# A nanobody against an *Epibacterium ulvae* monooxygenase

The starting design is a 117-residue nanobody set against the strands and neighbouring loops of an antibiotic biosynthesis monooxygenase from *Epibacterium ulvae*. Every structure and binding outcome here is a computational prediction, not an assay result.

Target: MTSAPDIRIFLTGYIDIPETLYATVMAALPTHVALTRAERGCLTFEVSEDNAVSGRLRVFEIFKDQTAFDAHQLRTQQSQWYQITREIPRHFQTAVGHPPETR

Starting nanobody: QVQLVESGGGLVQAGGSLRLSCAASGITFSTYPMAWYRQDPGKQRALVARIESDGDTYYDDSVKGRFTISRDNAKNTVHLQMNSLKPEDTAVYYCNAVTKGTAQEYWGQGTQVTVSS

Predicted complex (target, then binder):
């Protein structure tokens, strides 16, 4: 019979932090990373500064399944991270079972 | 070409120990999140342990306190020290690496761990 389908949720993308918010966002980032990595369904959560675009944070996330991803979104929306970053546009793509296509 | 090769699996009695190794080539290991997953037949691979690019480690509750993930960037290897093994730990264990930016994911071929009672 076939193997079980891969139901993991992948997210990739970036945000461009306005210069006026940069210090505040970067100060909040370690807590956001630690809390996300502690979530039961988080398989990987990486945020890094883009080498070529100043002020850009690249994001890569893998969650166990849709339920875990939805729980992460809910916790994030209630977090200090969201309060600080809510006006910053997200350039995110998601996919099930494989990383999203690069855009 | 990226290649991950696992070793160190085998048959062991309950209560015993094994040390799995994952050797990588074709990538610079130090900046990549790495993980060990295990898989029962017909099921999804389940995360056992991960080590993030900054060195943070996380463990599934079922192995916490018994398993230790570590990396040796000079040798481009990741290890899983498995102590106090239980029959429930019987599975194929896979090494996993994810590259920055594009979220490219790589898997090894797996190594069998069998824990007899």

Numbering is sequential along each chain, with no antibody scheme. The binder's CDR1 and CDR2 meet the target's Arg37 and the stretch from Cys42 to Glu46, while CDR3 lies over the target's Phe10, Phe60 and Pro99. The framework joins in, with Leu47 against the target's Leu43 and Asp61 paired with its Arg40. Each round edits the best design so far, called the parent sequence, and is compared with it.

## CDR2, CDR3 and the target's strands

What's the verdict on K100L/Q104R, at two CDR3 residues with no steady hold on the target? Strongly unfavourable, with much weaker predicted binding. The variant has no reliable placement on the target, and the original contacts don't explain why.

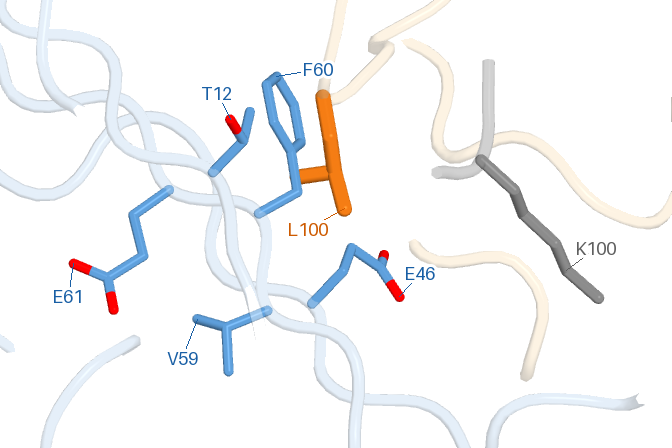
K100L overlaid on the parent's pose near the target's Glu46 and Phe60, with the old side chain gray, the new one orange and target residues blue. These views use one predicted model apiece and draw its polar contacts as dashes; some don't hold up in repeat predictions, and the text doesn't count them.

In CDR2, Ser53 hydrogen-bonds to the target's Glu46, and in CDR3, Glu105 pairs with the target's Arg8 and rests on its Phe10. Does S53D/E105N strengthen or weaken the complex? It weakens it sharply in the model, leaving no dependable pose. Aspartate may repel Glu46, and neutral asparagine cannot keep the salt bridge, so either edit could be responsible.

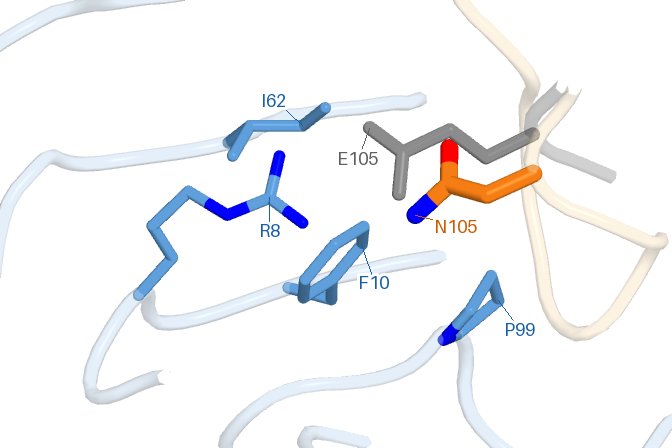
E105N overlaid on the parent's pose beside the target's Arg8 and Phe10.

Arg50 in CDR2 hydrogen-bonds to the backbone of the target's Arg37 and Cys42 and lies against its Leu43. If you tried R50E, what would you anticipate? A steep decline in predicted binding, with no clear docking position. Glutamate is shorter and cannot donate hydrogen bonds to backbone carbonyls, which probably costs the binder an anchor.

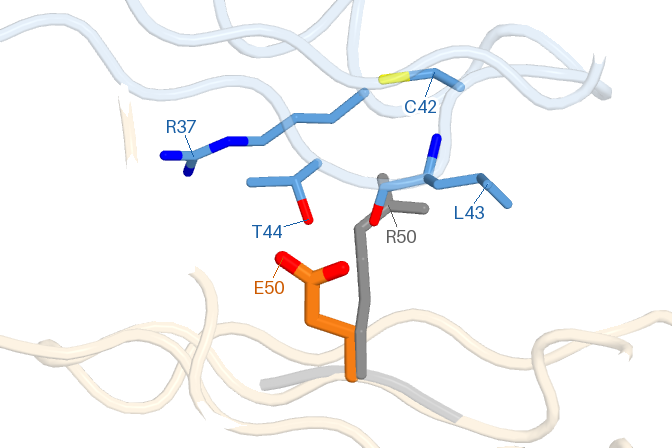
R50E overlaid on the parent's pose by the target's Arg37, Cys42 and Leu43.

What's the verdict on S53T, which adds a methyl group to the serine that holds the target's Glu46? Very unfavourable: computed binding is far weaker and the pose uncertain. The hydroxyl is retained, so the branched side chain may fit poorly in these surroundings.

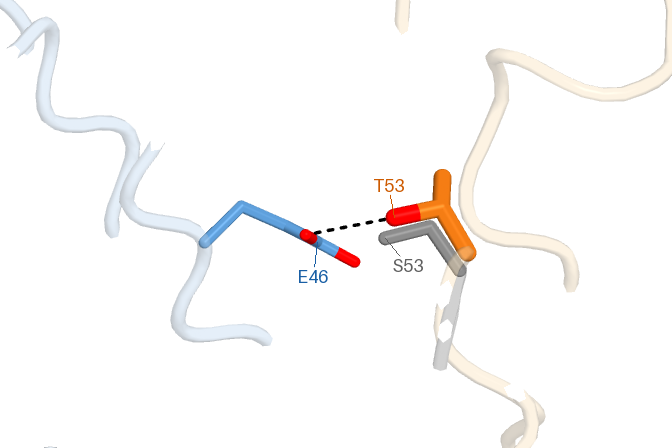
S53T beside the target's Glu46.

Does S53T/K100L, combining that edit at the Glu46 contact with one at the unengaged CDR3 lysine, strengthen or weaken the complex? The prediction is that it weakens it greatly, again without a settled pose. Leucine does nothing evident to rescue the threonine.

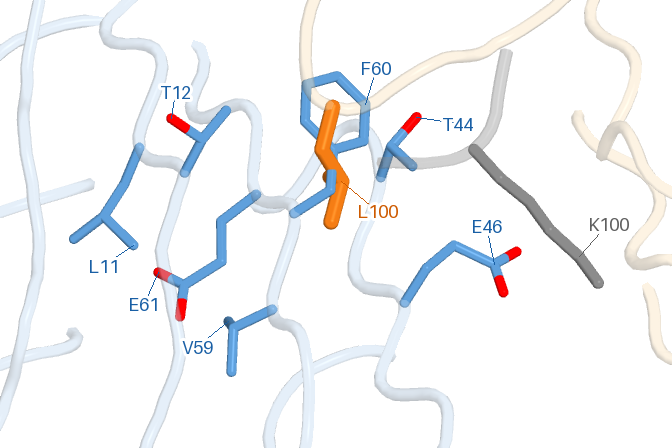
K100L overlaid on the parent's pose near the target's Thr44, Glu46 and Phe60.

If you tried K100L alone, replacing a lysine that has no lasting contact, what would you expect? A large decline in modelled binding. No convincing complex forms, so this edit is harmful by itself. The lysine's charge may matter near the target's acidic Glu46, even without a steady pairing.

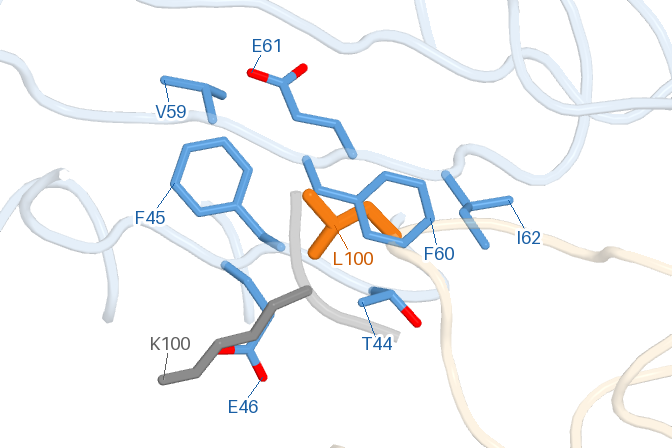
K100L overlaid on the parent's pose among the target's Phe45, Glu46 and Phe60.

What's the verdict on G101K, at a CDR3 glycine that makes no consistent contact? Unfavourable, with a big predicted loss and no trustworthy pose. The contacts offer no explanation, and the starting design remains the parent sequence.

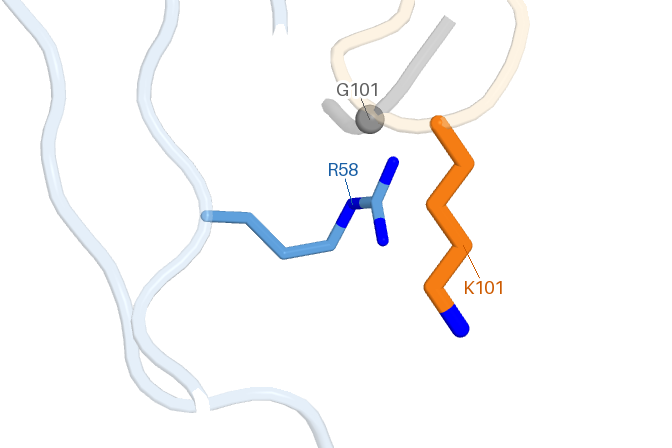
G101K near the target's Arg58.

## Around the target's Glu46 and Phe60

Glu52 in CDR2 forms a salt bridge with the target's Arg37 but also sits close to its like-charged Glu46. Ala103 in CDR3 touches the target's Phe60 and Pro99. Does E52H/A103F strengthen or weaken the complex? It is predicted to strengthen it, and both edits enter the parent sequence.

His52 packs against the target's Arg37, Thr44, Phe45 and Glu46 and hydrogen-bonds to the Phe45 backbone. Phe103 spreads across the target's Phe10, Thr12, Phe60, Pro99 and Pro100. The binder's Lys100 gains a salt bridge to Glu46, its Pro33 reaches Phe60, and its Asp56 packs against Arg37. Relieving repulsion and covering a largely nonpolar surface could both help, though neither edit is tested alone.

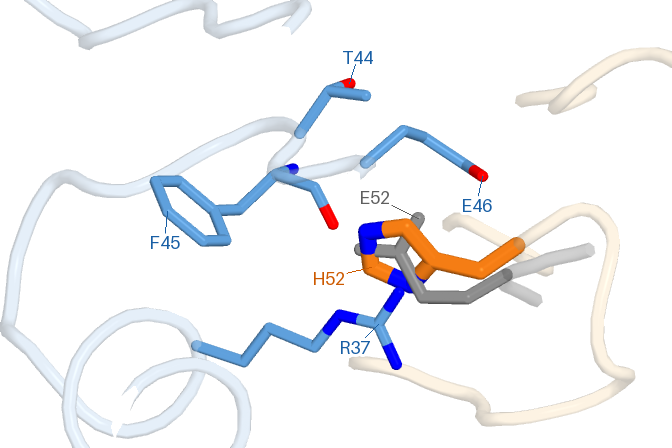
E52H among the target's Arg37, Thr44, Phe45 and Glu46.

If you tried S53T in this new parent sequence, where the serine still bonds to the target's Glu46, what would you anticipate? A decline in predicted binding. Thr53 keeps the hydrogen bonds and adds packing on Glu46, but the binder's Pro33 loses the target's Phe60, and its Gln44 loses Ile7. The extra bulk may shift how the nanobody sits.

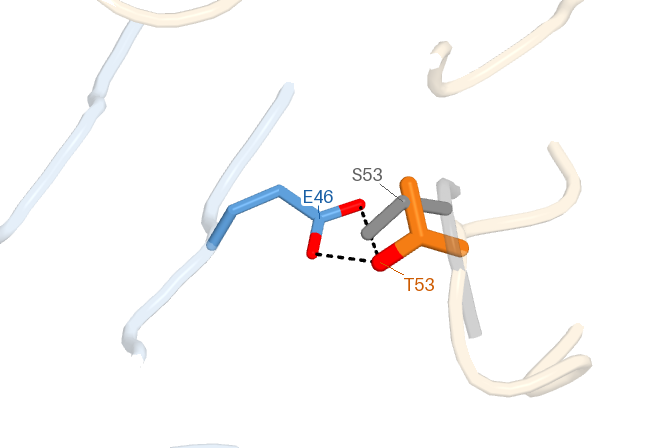
S53T against the target's Glu46.

What's the verdict on Q104R, at a CDR3 glutamine with no stable partner on the target? Neutral: computed binding is about the same, and the edit is not kept. Arg104 only grazes the target's Pro99, while the binder's Pro33 loses touch with Phe60. The added charge seems to find nothing to pair with.

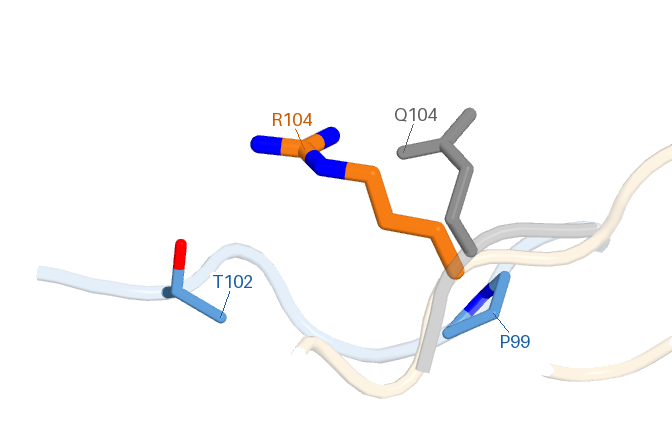
Q104R near the target's Pro99 and Thr102.

Pro33 in CDR1 rests on the target's Thr44, Glu46 and Phe60, and Ser53 bonds to the same Glu46. Does P33A/S53T strengthen or weaken the complex? It strengthens it in the model, and both edits are carried forward.

Ala33 just brushes Thr44 and Glu46, while Thr53 both bonds to and packs against Glu46. The binder's Glu105 also no longer sits near the target's like-charged Asp6. Since S53T alone sets this same parent back, alanine appears to make the difference, perhaps by giving threonine room. P33A is not tried by itself.

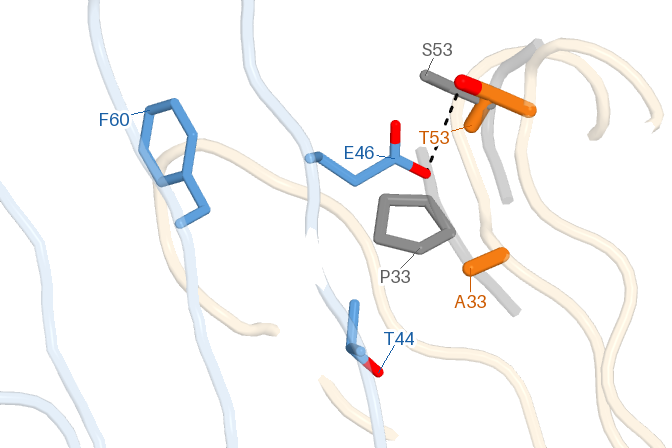
P33A/S53T beside the target's Thr44, Glu46 and Phe60.

## The CDR3 loop and the target's Arg37

The binder's Lys100 now lies against the target's Glu46 and Phe60. If you tried K100L here, what would you expect? A severe decline in predicted binding, with no reliable pose. As before, a branched, uncharged side chain seems a poor substitute for a flexible, positive one near Glu46.

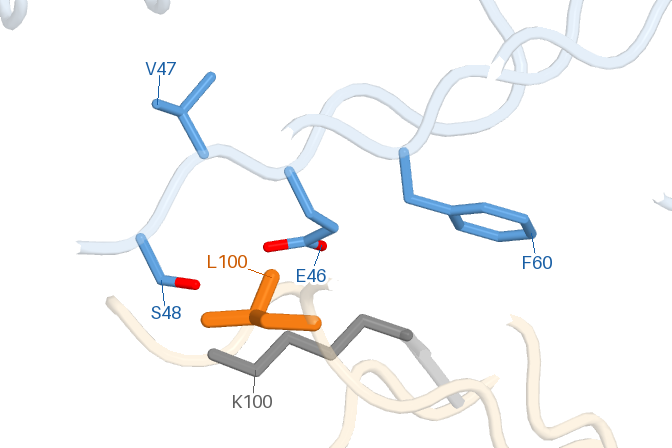
K100L near the target's Glu46, Val47, Ser48 and Phe60.

What's the verdict on D54A/K100H, which replaces that same lysine and a CDR2 aspartate paired with the target's Arg37? Heavily unfavourable, with much weaker modelled binding. Ala54 makes no steady contact, and the binder's Asp56 stops packing on Arg37. His100 hydrogen-bonds to the target's Ser48 and, through the backbone, to Arg58. These bonds apparently fail to offset the lost charges, though the two edits' effects cannot be separated.

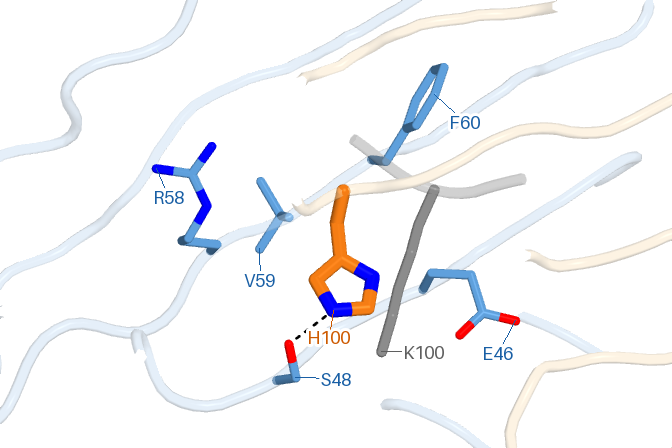
K100H among the target's Glu46, Ser48, Arg58 and Phe60.

Gly101 in CDR3 now skims the target's Phe60. Does G101R strengthen or weaken the complex? The prediction is that it strengthens it, and the edit joins the parent sequence. Arg101 makes a backbone hydrogen bond with the target's Arg58, and the binder's His52 regains packing on Thr44 and Phe45. Lysine fares badly here in the starting design, so positive charge alone is an unlikely explanation. The benefit may lie in the loop's shape and depend on the earlier edits.

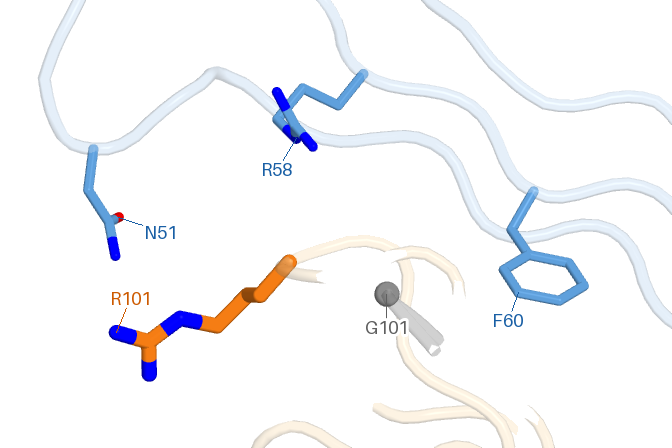
G101R near the target's Asn51, Arg58 and Phe60.

Asp56 in CDR2 packs against the target's Arg37 and forms a salt bridge with it, while Thr99 in CDR3 lightly touches the target's Phe60. If you tried D56L/T99I, what would you anticipate? A large decline in computed binding, with no well-defined complex. Losing the salt bridge is a plausible cause, but isoleucine could also disturb CDR3.

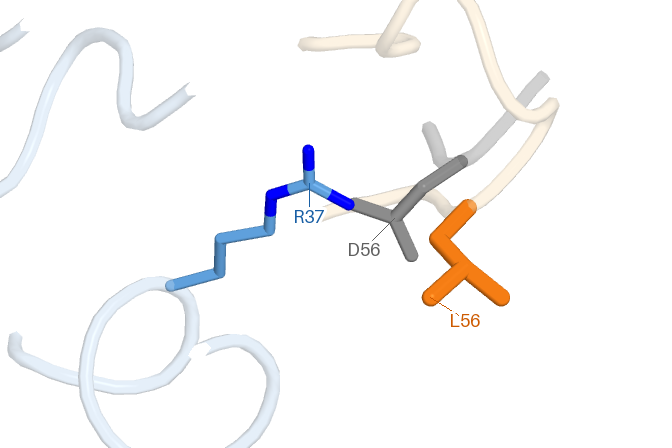
D56L beside the target's Arg37.

The binder's His52 still nestles among the target's Arg37, Thr44, Phe45 and Glu46, and its Phe103 now covers Thr12, Gly13, Arg58 and Phe60. What's the verdict on H52S/F103R? Decidedly unfavourable: predicted binding falls far, and the pose becomes uncertain. Serine is probably too small to replace histidine's packing, and arginine brings positive charge toward the target's Arg58. Either could account for the loss.

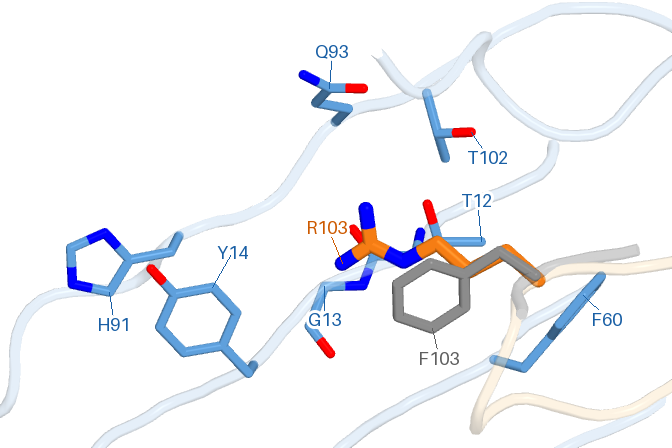
F103R overlaid on the parent's pose near the target's Thr12, Gly13 and Phe60.

## What this target wants

The best design carries P33A/E52H/S53T/G101R/A103F. Its predicted binding is far better than the starting design's, and its interface is modelled with confidence.

Final nanobody: QVQLVESGGGLVQAGGSLRLSCAASGITFSTYAMAWYRQDPGKQRALVARIHTDGDTYYDDSVKGRFTISRDNAKNTVHLQMNSLKPEDTAVYYCNAVTKRTFQEYWGQGTQVTVSS

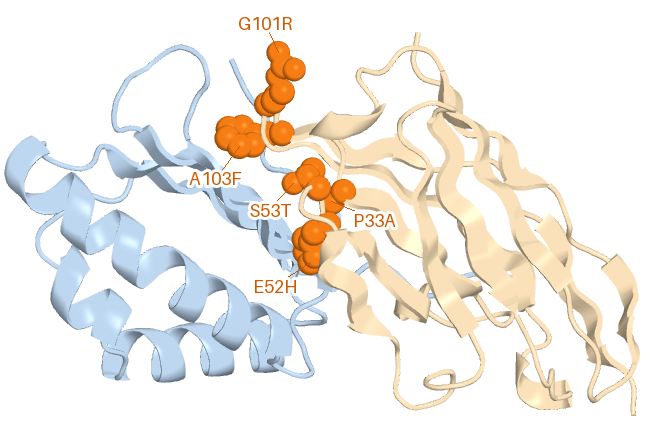
The final complex, with the target pale blue, the binder pale orange and side chains that differ from the start as orange spheres.

In CDR2, the predictions favour Arg50 as a hydrogen-bond donor to the target's backbone, and acidic side chains at 54 and 56 around the target's Arg37. Near the target's Glu46, they favour histidine at binder position 52 and a hydroxyl at 53, with threonine helpful only alongside Ala33.

In CDR3, they favour Lys100, which in the final model pairs with the target's Glu46 and bonds to its Ser48. They also favour Arg101 in this setting, an aromatic ring at 103 over the target's Phe60, and Glu105 paired with its Arg8. The evidence for binder positions 52, 54, 56, 103 and 105 comes only from paired edits.

The predictions argue against leucine at binder position 100, reversing the charge at 50, crowding the target's Glu46 with acidic side chains, and giving up the aspartates that hold its Arg37.